A minibinder against a YbaB/EbfC family nucleoid-associated protein from Asanoa

Target sequence: MTVPDPFALAEAVRGLAADPTALQDHLGTVVSGVAAESFTGSALSGGVVATVDGLGALRGIEITETARRRTDNLTLGDAITEAVAAAERTARTTLVSRAAAVALNHRYGAVLTEEQLRRFIPE

Starting binder, 69 residues: SPPPADLSEEERRELYRSIAREVLRLADEGGDEEEVEVTFRAPGRYRFRIRLRREDGIVRISIEALDPA

The two are predicted to dock like this:
């Protein structure tokens, strides 16, 4: 089984318009499922952890006292920025991978795992 | 809903730096209280609940994004 390239994945998603009803339902299920999940990103070796939902909406930020004591406001602000960006990337990658898996499975009858598809998605 | 979906990269950095500044202010000015909590109104319409808790000798800082008022 050959792992698809990103252009093949993009074209498969665009092909969804050719059979819209069942596929739209499956994609809606994917979005709803991912929206219910939480994704984290970290900075300062785990001293700052951000949590977003599957659509990238920020839910919260946890900061250890050690990280707080060892940083100034510019460094801590940059660490929060990094942690949130990392969480958003993970959520985005997961959403795209699951949507692509649905589209490829629908169009080609192939079964690709979420993990296989992540190899084709830019960071 | 939570920030900051429609901010530029620079605006997001400034937002998080303003949150960091408030966290450090709370940590420095909170004293011996077991829990200190403020609602921080960041630039734009963003609101955050910042909480510092001291439990069993452990200090934890958490920040929760709030819906706009």
């Amino acid at each position: 089984m050959t792992v698809p390239d990103p252009f093949a994945l993009a074209e498969a998603v665009r092909g969804l318009a050719a059979d819209p009803t069942a596929l739209q339902d499956h994609l809606g299920t994917v979005v709803s499922g991912v929206a219910a999940e939480s994704f984290t990103g970290s900075a300062l070796s785990g001293g700052v952890v951000a949590t977003v939902d599957g659509l990238g909406a920020l839910r919260g930020i946890e900061i250890t006292e050690t990280a707080r004591r060892r940083t100034d406001n510019l460094t801590l602000g940059d660490a929060i920025t990094e942690a949130v960006a990392a969480a958003e990337r993970t959520a985005r990658t997961t959403l795209v991978s699951r949507a692509a898996a649905v589209a490829l499975n629908h169009r080609y009858g192939a079964v690709l795992t979420e993990e296989q598809l992540r190899r084709f998605i830019p960071e | 809903s939570p920030p900051p979906a429609d901010l530029s990269e620079e605006e997001r950095r400034e937002l998080y730096r303003s949150i960091a500044r408030e966290v450090l202010r709370l940590a420095d000015e909170g004293g011996d209280e077991e829990e200190v909590e403020v609602t921080f109104r960041a630039p734009g319409r963003y609101r955050f609940r910042i909480r510092l808790r001291r439990e069993d000798g452990i200090v934890r800082i958490s920040i929760e994004a709030l819906d706009p008022a």

The site combined a helical face of the target (including Arg68, Asn73 to Thr81, Val84 and Glu88), a strand (Arg59 to Ile63) and a loop (Leu55 to Leu58). The binder laid its first helix against the helical face and paired its third strand with the target strand. All structures and binding effects here were inferred by computation, not observed.

Variant 1. The edits were p.Tyr16Gln + p.Arg17Ser + p.Ile63Asn. On the binder helix, Tyr16 had touched target Ile80, Thr81 and Val84, while Arg17 lay against target Leu74 and Gly77 and formed a salt bridge with target Asp78. Binder Ile63 had paired with target Ile61. With these edits, predicted affinity fell sharply. No reliable bound arrangement emerged. Losing nonpolar surface and a charge pair together was a plausible cause, though no single edit could be blamed.

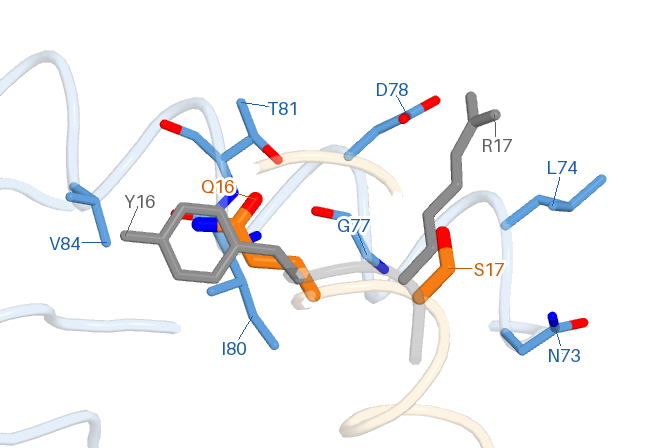
p.Tyr16Gln + p.Arg17Ser laid onto the earlier pose near target Asp78, Ile80 and Val84, with old side chains gray, new ones orange and target residues blue. Throughout, dashed lines are the polar contacts of just the one model drawn; some don't hold up in repeat predictions, and the text doesn't count them.

Variant 2. The edit p.Tyr16Phe removed the hydroxyl from the ring facing target Ile80, Thr81 and Val84. The binder bearing it was predicted to engage the target far more tightly than the starting design, and became the current lead. Phe16 kept those contacts and added target Leu58. This largely nonpolar patch probably suited a plain ring, since burying a hydroxyl without a partner costs energy.

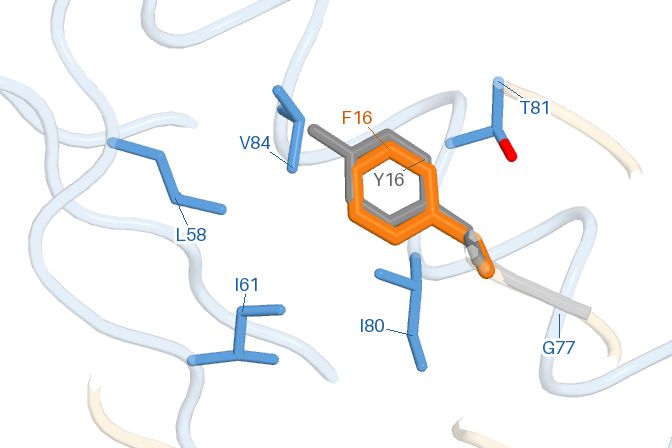
p.Tyr16Phe among target Leu58, Ile80, Thr81 and Val84.

Variant 3. The edit p.Arg12Lys changed the helix residue that formed a salt bridge with target Glu88. On this prediction, it made binding much weaker than in the current lead. Lys12 kept the bridge, and contacts even appeared between binder Pro3 and target Leu58 and between binder Val23 and target Ile63. The contacts did not explain the loss.

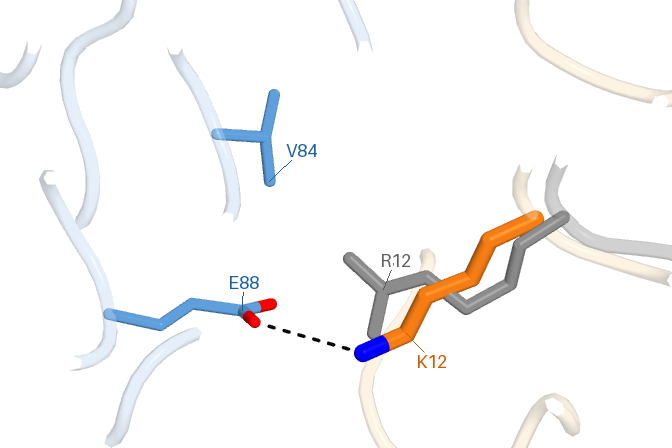
p.Arg12Lys beside target Val84 and Glu88.

Variant 4. Next came p.Asp28Glu + p.Ser62Lys + p.Ala65Asp. Binder Asp28 had only grazed target Arg68, and binder Ser62 target Ile61 and Glu62. Binder Ala65, on the third strand, had rested on target Leu58 and made a backbone hydrogen bond to target Arg59. The combination hurt predicted binding badly. Asp65 lost that bond and most of its contact, and binder Phe16 left target Leu58, although binder Arg60 gained a salt bridge to target Glu62. A carboxylate beside leucine may have been unfavorable, but it was not tested alone.

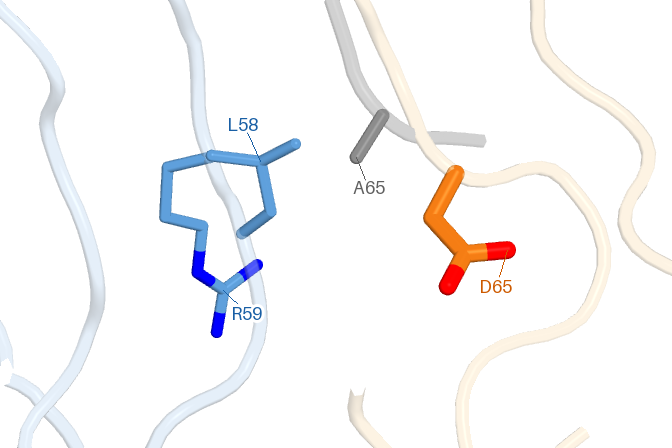
p.Ala65Asp near target Leu58 and Arg59.

Variant 5. The edit p.Ile63Leu altered the binder strand residue that met target Ile61 through both its side chain and a backbone hydrogen bond. The computed consequence was greatly weakened binding. Leu63 touched target Leu58 and Ile61 but lost the bond, and binder Phe16 lost target Leu58. New salt bridges elsewhere did not compensate. Isoleucine branches at its beta carbon, which favors a strand conformation, so moving the branch outward may have disturbed the pairing.

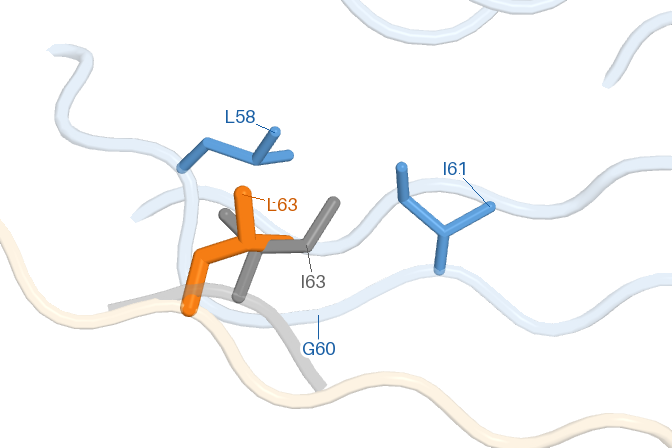
p.Ile63Leu near target Leu58, Gly60 and Ile61, with the old binder laid onto the new pose.

Variant 6. The edit p.Ile63Ala shortened the same binder side chain, which had leaned on target Ile61. In that event, affinity was expected to drop steeply. The backbone hydrogen bond survived, but the side-chain contact went, and binder Phe16 and Ala65 both lost target Leu58. A methyl group was probably too small to support the surrounding nonpolar cluster.

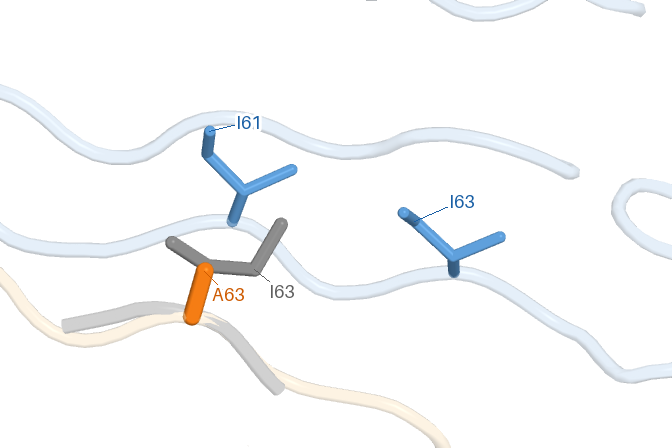
p.Ile63Ala opposite target Ile61 and Ile63.

Variant 7. The edit p.Pro2Lys fell in the binder's N-terminal loop, where proline had brushed target Ala57. This binder was predicted to engage the target less tightly than the current lead. Lys2 made fuller contact with target Ala57, so lost contact was not the explanation. Proline's rigidity may have helped to order the loop.

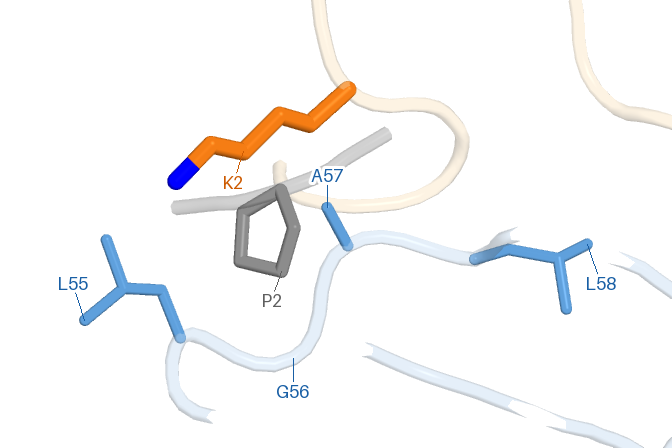
p.Pro2Lys beside the target loop from Leu55 to Leu58.

Variant 8. The edits were p.Arg12Leu + p.Arg17Phe + p.Glu64Ile. The binder's two arginines had formed salt bridges with target Glu88 and Asp78, respectively, and binder Glu64 had lightly touched target Arg59 and Gly60. On this prediction, the edits made binding much weaker. The binder could not be placed with confidence. Nonpolar replacements could not pair with the two target carboxylates, a likely contributor, though the edits were not separated.

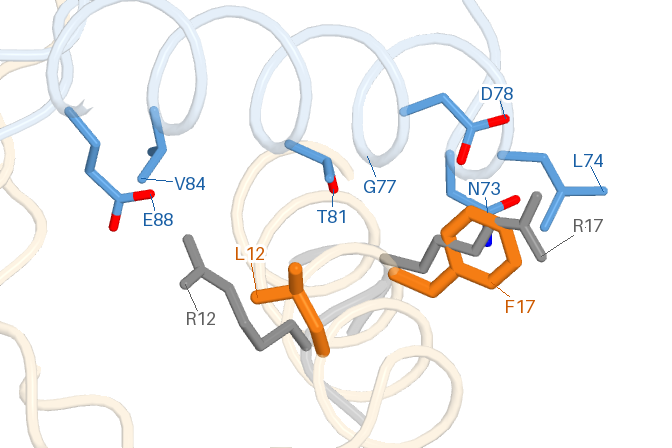
p.Arg12Leu + p.Arg17Phe laid onto the earlier pose near target Leu74, Asp78 and Glu88.

Variant 9. The edit p.Glu64Asp shortened a binder strand residue at the fringe of target Arg59 and Gly60. It hurt modelled binding severely. Asp64 kept the same faint contacts, which left the result unexplained. Aspartate's poorer fit to strand conformations was one possibility.

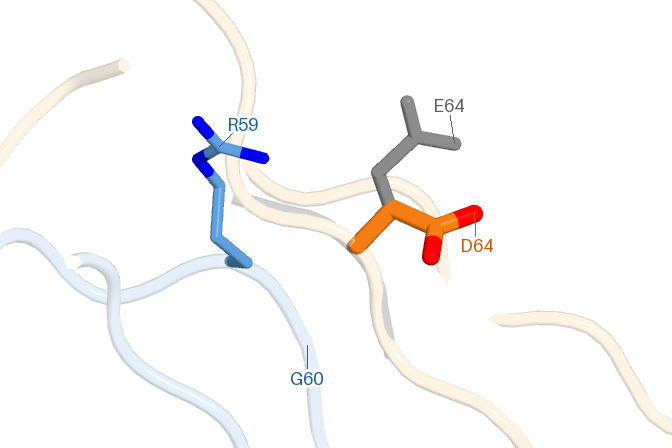
p.Glu64Asp near target Arg59 and Gly60.

Variant 10. The edit p.Ile63Tyr put an aromatic ring at the binder position paired with target Ile61. The predicted consequence was much weaker binding. Tyr63 touched target Leu58 instead. Both backbone bonds, binder 63 to target Ile61 and binder Ile61 to target Ile63, disappeared, while binder Gly57 bonded to target Glu65. The bulky ring seemed to have pushed the strand out of position.

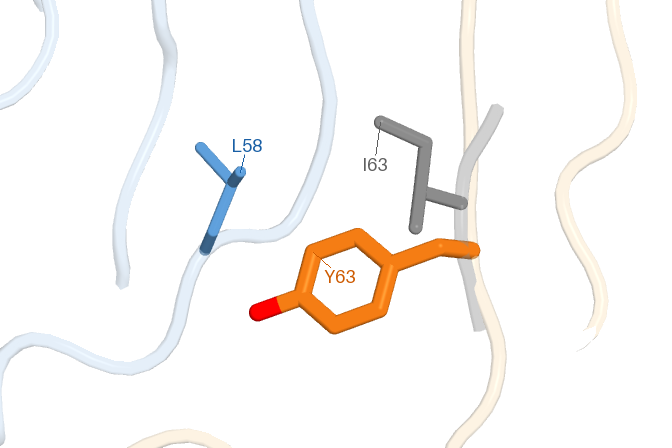
p.Ile63Tyr beside target Leu58, with the old binder laid onto the new pose.

Variant 11. The edits were p.Pro2Phe + p.Arg12Glu + p.Arg17Met. Binder Pro2 had skimmed target Ala57, and the arginines had paired with target Glu88 and Asp78. With these edits, affinity was expected to decrease greatly. The complex had no dependable geometry. Glu12 would have faced a like charge and Met17 could not form a salt bridge, although their separate effects remained unknown.

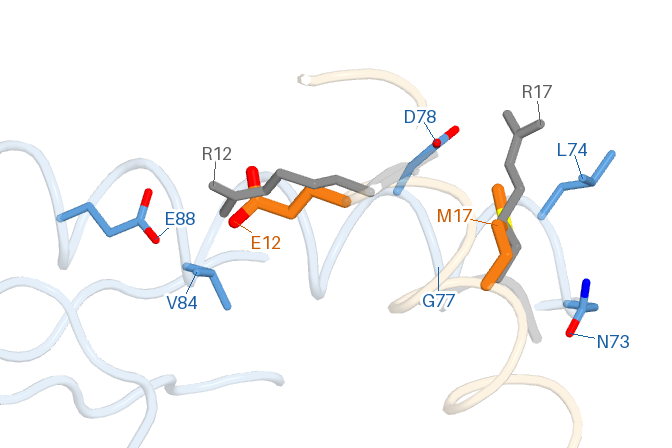
p.Arg17Met + p.Arg12Glu near target Leu74, Asp78 and Glu88.

Variant 12. The edits were p.Ala5Gln + p.Leu24Asn + p.Glu33Ala. Binder Leu24, on the helix, had lain against target Arg68, Asp72, Asn73 and Leu76, while the two loop residues had no lasting target contact. This binder was predicted to engage the target more tightly than the current lead, and replaced it. Asn24 hydrogen-bonded to target Arg68 and Asn73, Gln5 bonded to the backbone of target Leu55, and Ala33 stayed clear. Binder Arg13 also reached target Asp78, and binder Val23 target Arg68. An amide plausibly suited the polar surroundings of position 24 better than leucine, but the gain belonged to the three edits together.

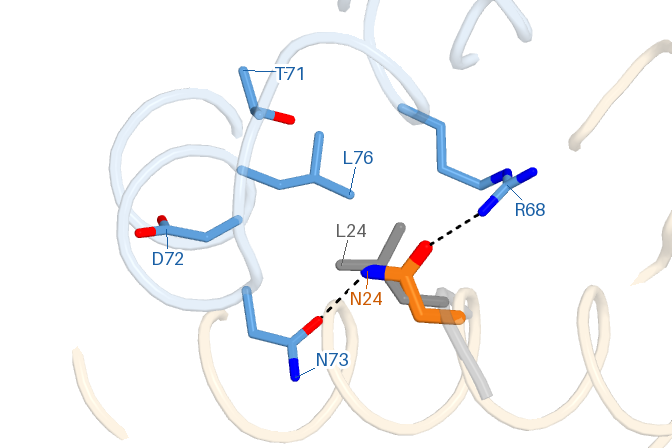
p.Leu24Asn among target Arg68, Asp72, Asn73 and Leu76.

Variant 13. The edit p.Ile63Val trimmed one carbon from the binder residue paired with target Ile61. On this prediction, binding was about the same as in the current lead, and the edit was not carried forward. Val63 kept both the backbone bond and the side-chain contact. Valine shares isoleucine's beta branch, unlike leucine, alanine and tyrosine, which suggested that this shape mattered.

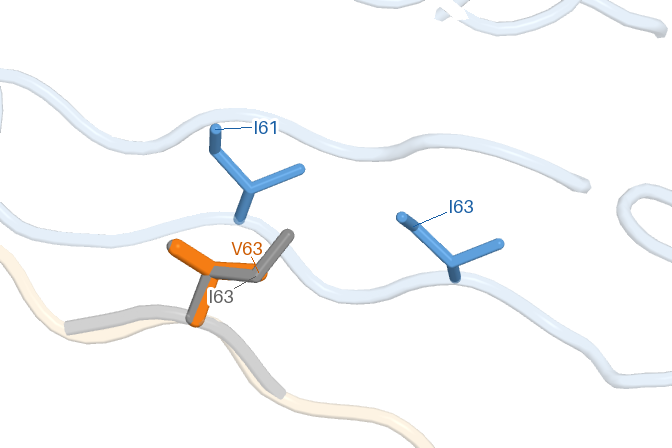
p.Ile63Val opposite target Ile61 and Ile63.

Variant 14. The edit p.Val59Ile enlarged a binder strand residue resting on target Glu65. It damaged predicted binding heavily. Ile59 kept that contact but took over the backbone bond to target Ile63 from binder Ile61, and binder Gln5 lost target Leu55. The strand pairing appeared to have slipped, so even the new salt bridge from binder Arg54 to target Glu65 brought no net benefit.

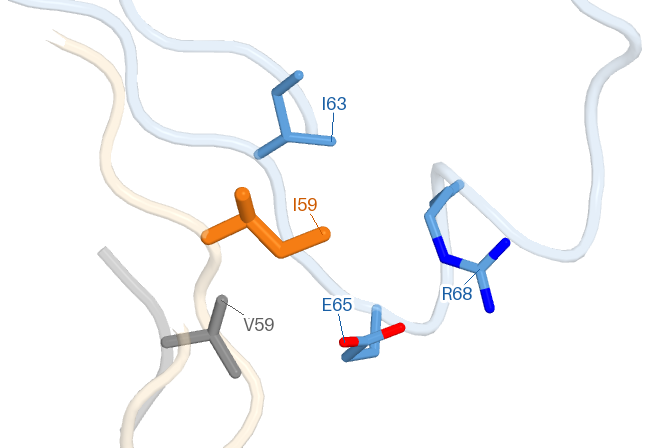
p.Val59Ile near target Ile63, Glu65 and Arg68, with the old binder laid onto the new pose.

Variant 15. The edit p.Ala69Gln changed the binder's last residue, which had no steady hold on the target. The computed consequence was essentially preserved binding, and the current lead stayed. Gln69 also made no lasting contact, consistent with a tolerant terminus.

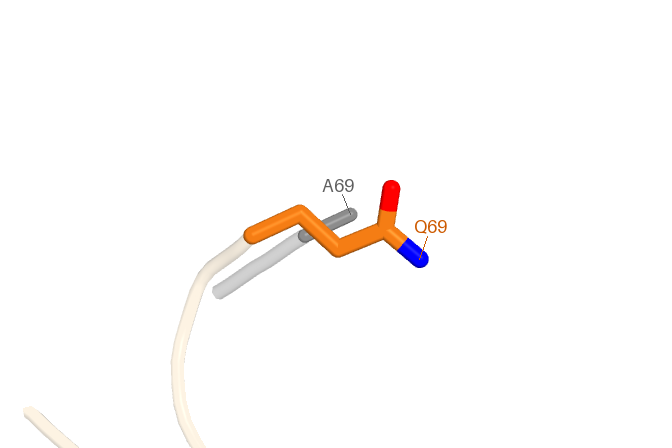
p.Ala69Gln, with no target residue close enough to be drawn.

Variant 16. The edit p.Ile50Leu lay in the binder's second strand, without sustained target contact. In that event, affinity was expected to fall sharply. Leu50 also stayed off the target, yet binder Ile63 lost its backbone bond to target Ile61, binder Ile61 left target Arg68, and binder Arg13 left target Asp78. Position 50 probably supported the binding strand from within the fold.

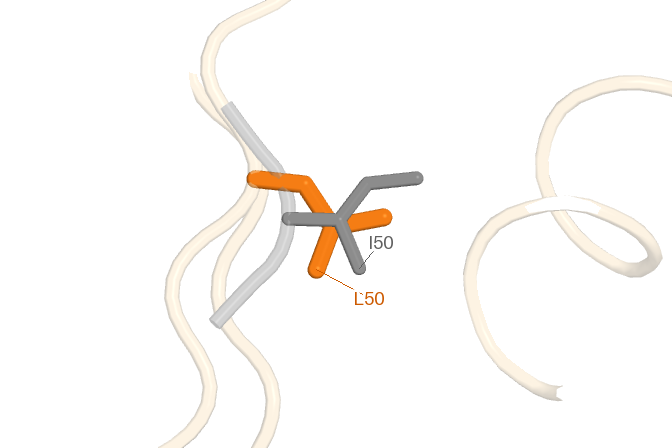
p.Ile50Leu, with no target residue near enough to be drawn.

Variant 17. The edits were p.Arg12Lys + p.Ile58Thr + p.Asp67Pro. Of these binder residues, only Arg12 had held a target partner, Glu88. This binder was predicted to engage the target about as tightly as the current lead, which was retained. Lys12 kept the salt bridge, and the other two remained uninvolved. Lysine had been costly in variant 3, so its effect apparently depended on the remaining sequence or the accompanying edits.

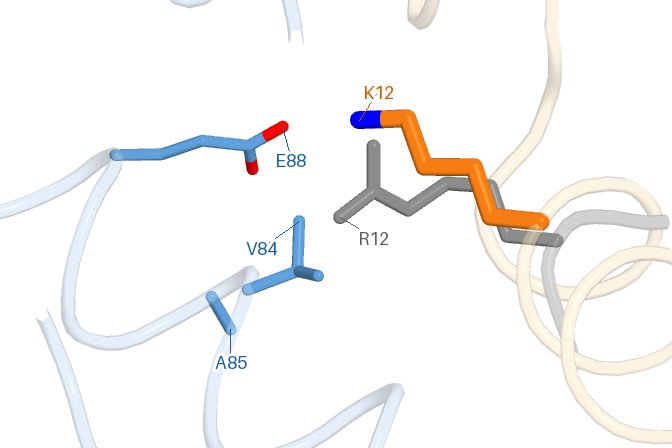
p.Arg12Lys near target Val84, Ala85 and Glu88.

Variant 18. The edits were p.Pro3Arg + p.Pro4Glu + p.Phe48Leu. Binder Pro3 and second-strand Phe48 had made glancing contact with target Leu58, and binder Pro4 had no stable partner. On this prediction, the edits made binding far weaker. Glu4 hydrogen-bonded to the backbone of target Leu58, but Arg3 and Leu48 lost touch with the target. A looser loop or altered binder packing could have been responsible.

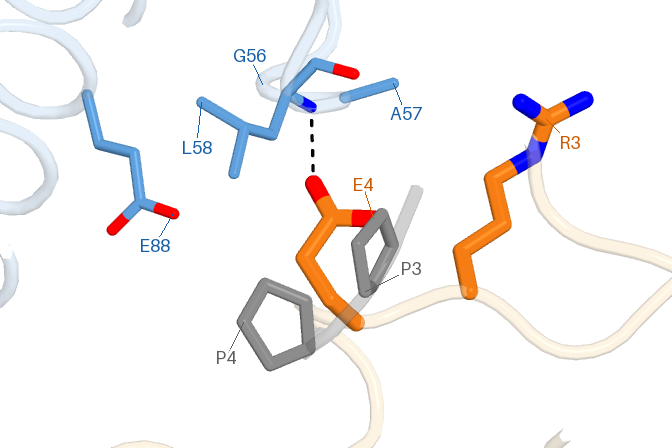
p.Pro4Glu + p.Pro3Arg near target Gly56, Ala57, Leu58 and Glu88.

The best design overall was variant 12, carrying p.Ala5Gln + p.Tyr16Phe + p.Leu24Asn + p.Glu33Ala. It had a confidently modelled interface and far stronger predicted binding than the start.

Final sequence: SPPPQDLSEEERRELFRSIAREVNRLADEGGDAEEVEVTFRAPGRYRFRIRLRREDGIVRISIEALDPA

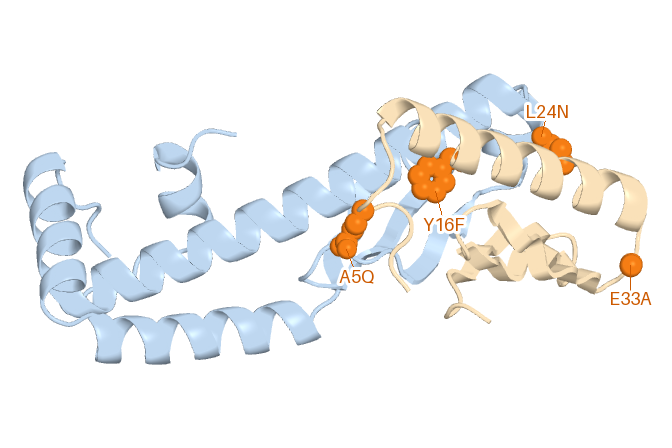
The final complex, with the target pale blue, the binder pale orange and side chains that differ from the start as orange spheres.

On the binder helix, the predictions favored phenylalanine at 16 against target Leu58, Ile80, Thr81 and Val84, the only gain traced to one edit. They favored positive charges at binder 12 and 17 facing target Glu88 and Asp78, with arginine the safer choice at 12. Amides at binder 24, toward target Arg68 and Asn73, and at binder 5, toward the target Leu55 backbone, were favored as part of a combination.

Along the binder strand, the predictions favored Val59, Ile61, isoleucine or valine at 63, Glu64 and Ala65, keeping the backbone paired with target Arg59, Ile61 and Ile63. They argued against changes that displaced this strand, including subtle ones at binder 50 and 59, against stripping the helix of those positive charges, and against replacing the N-terminal prolines. Added contacts did not make up for disturbed strand pairing.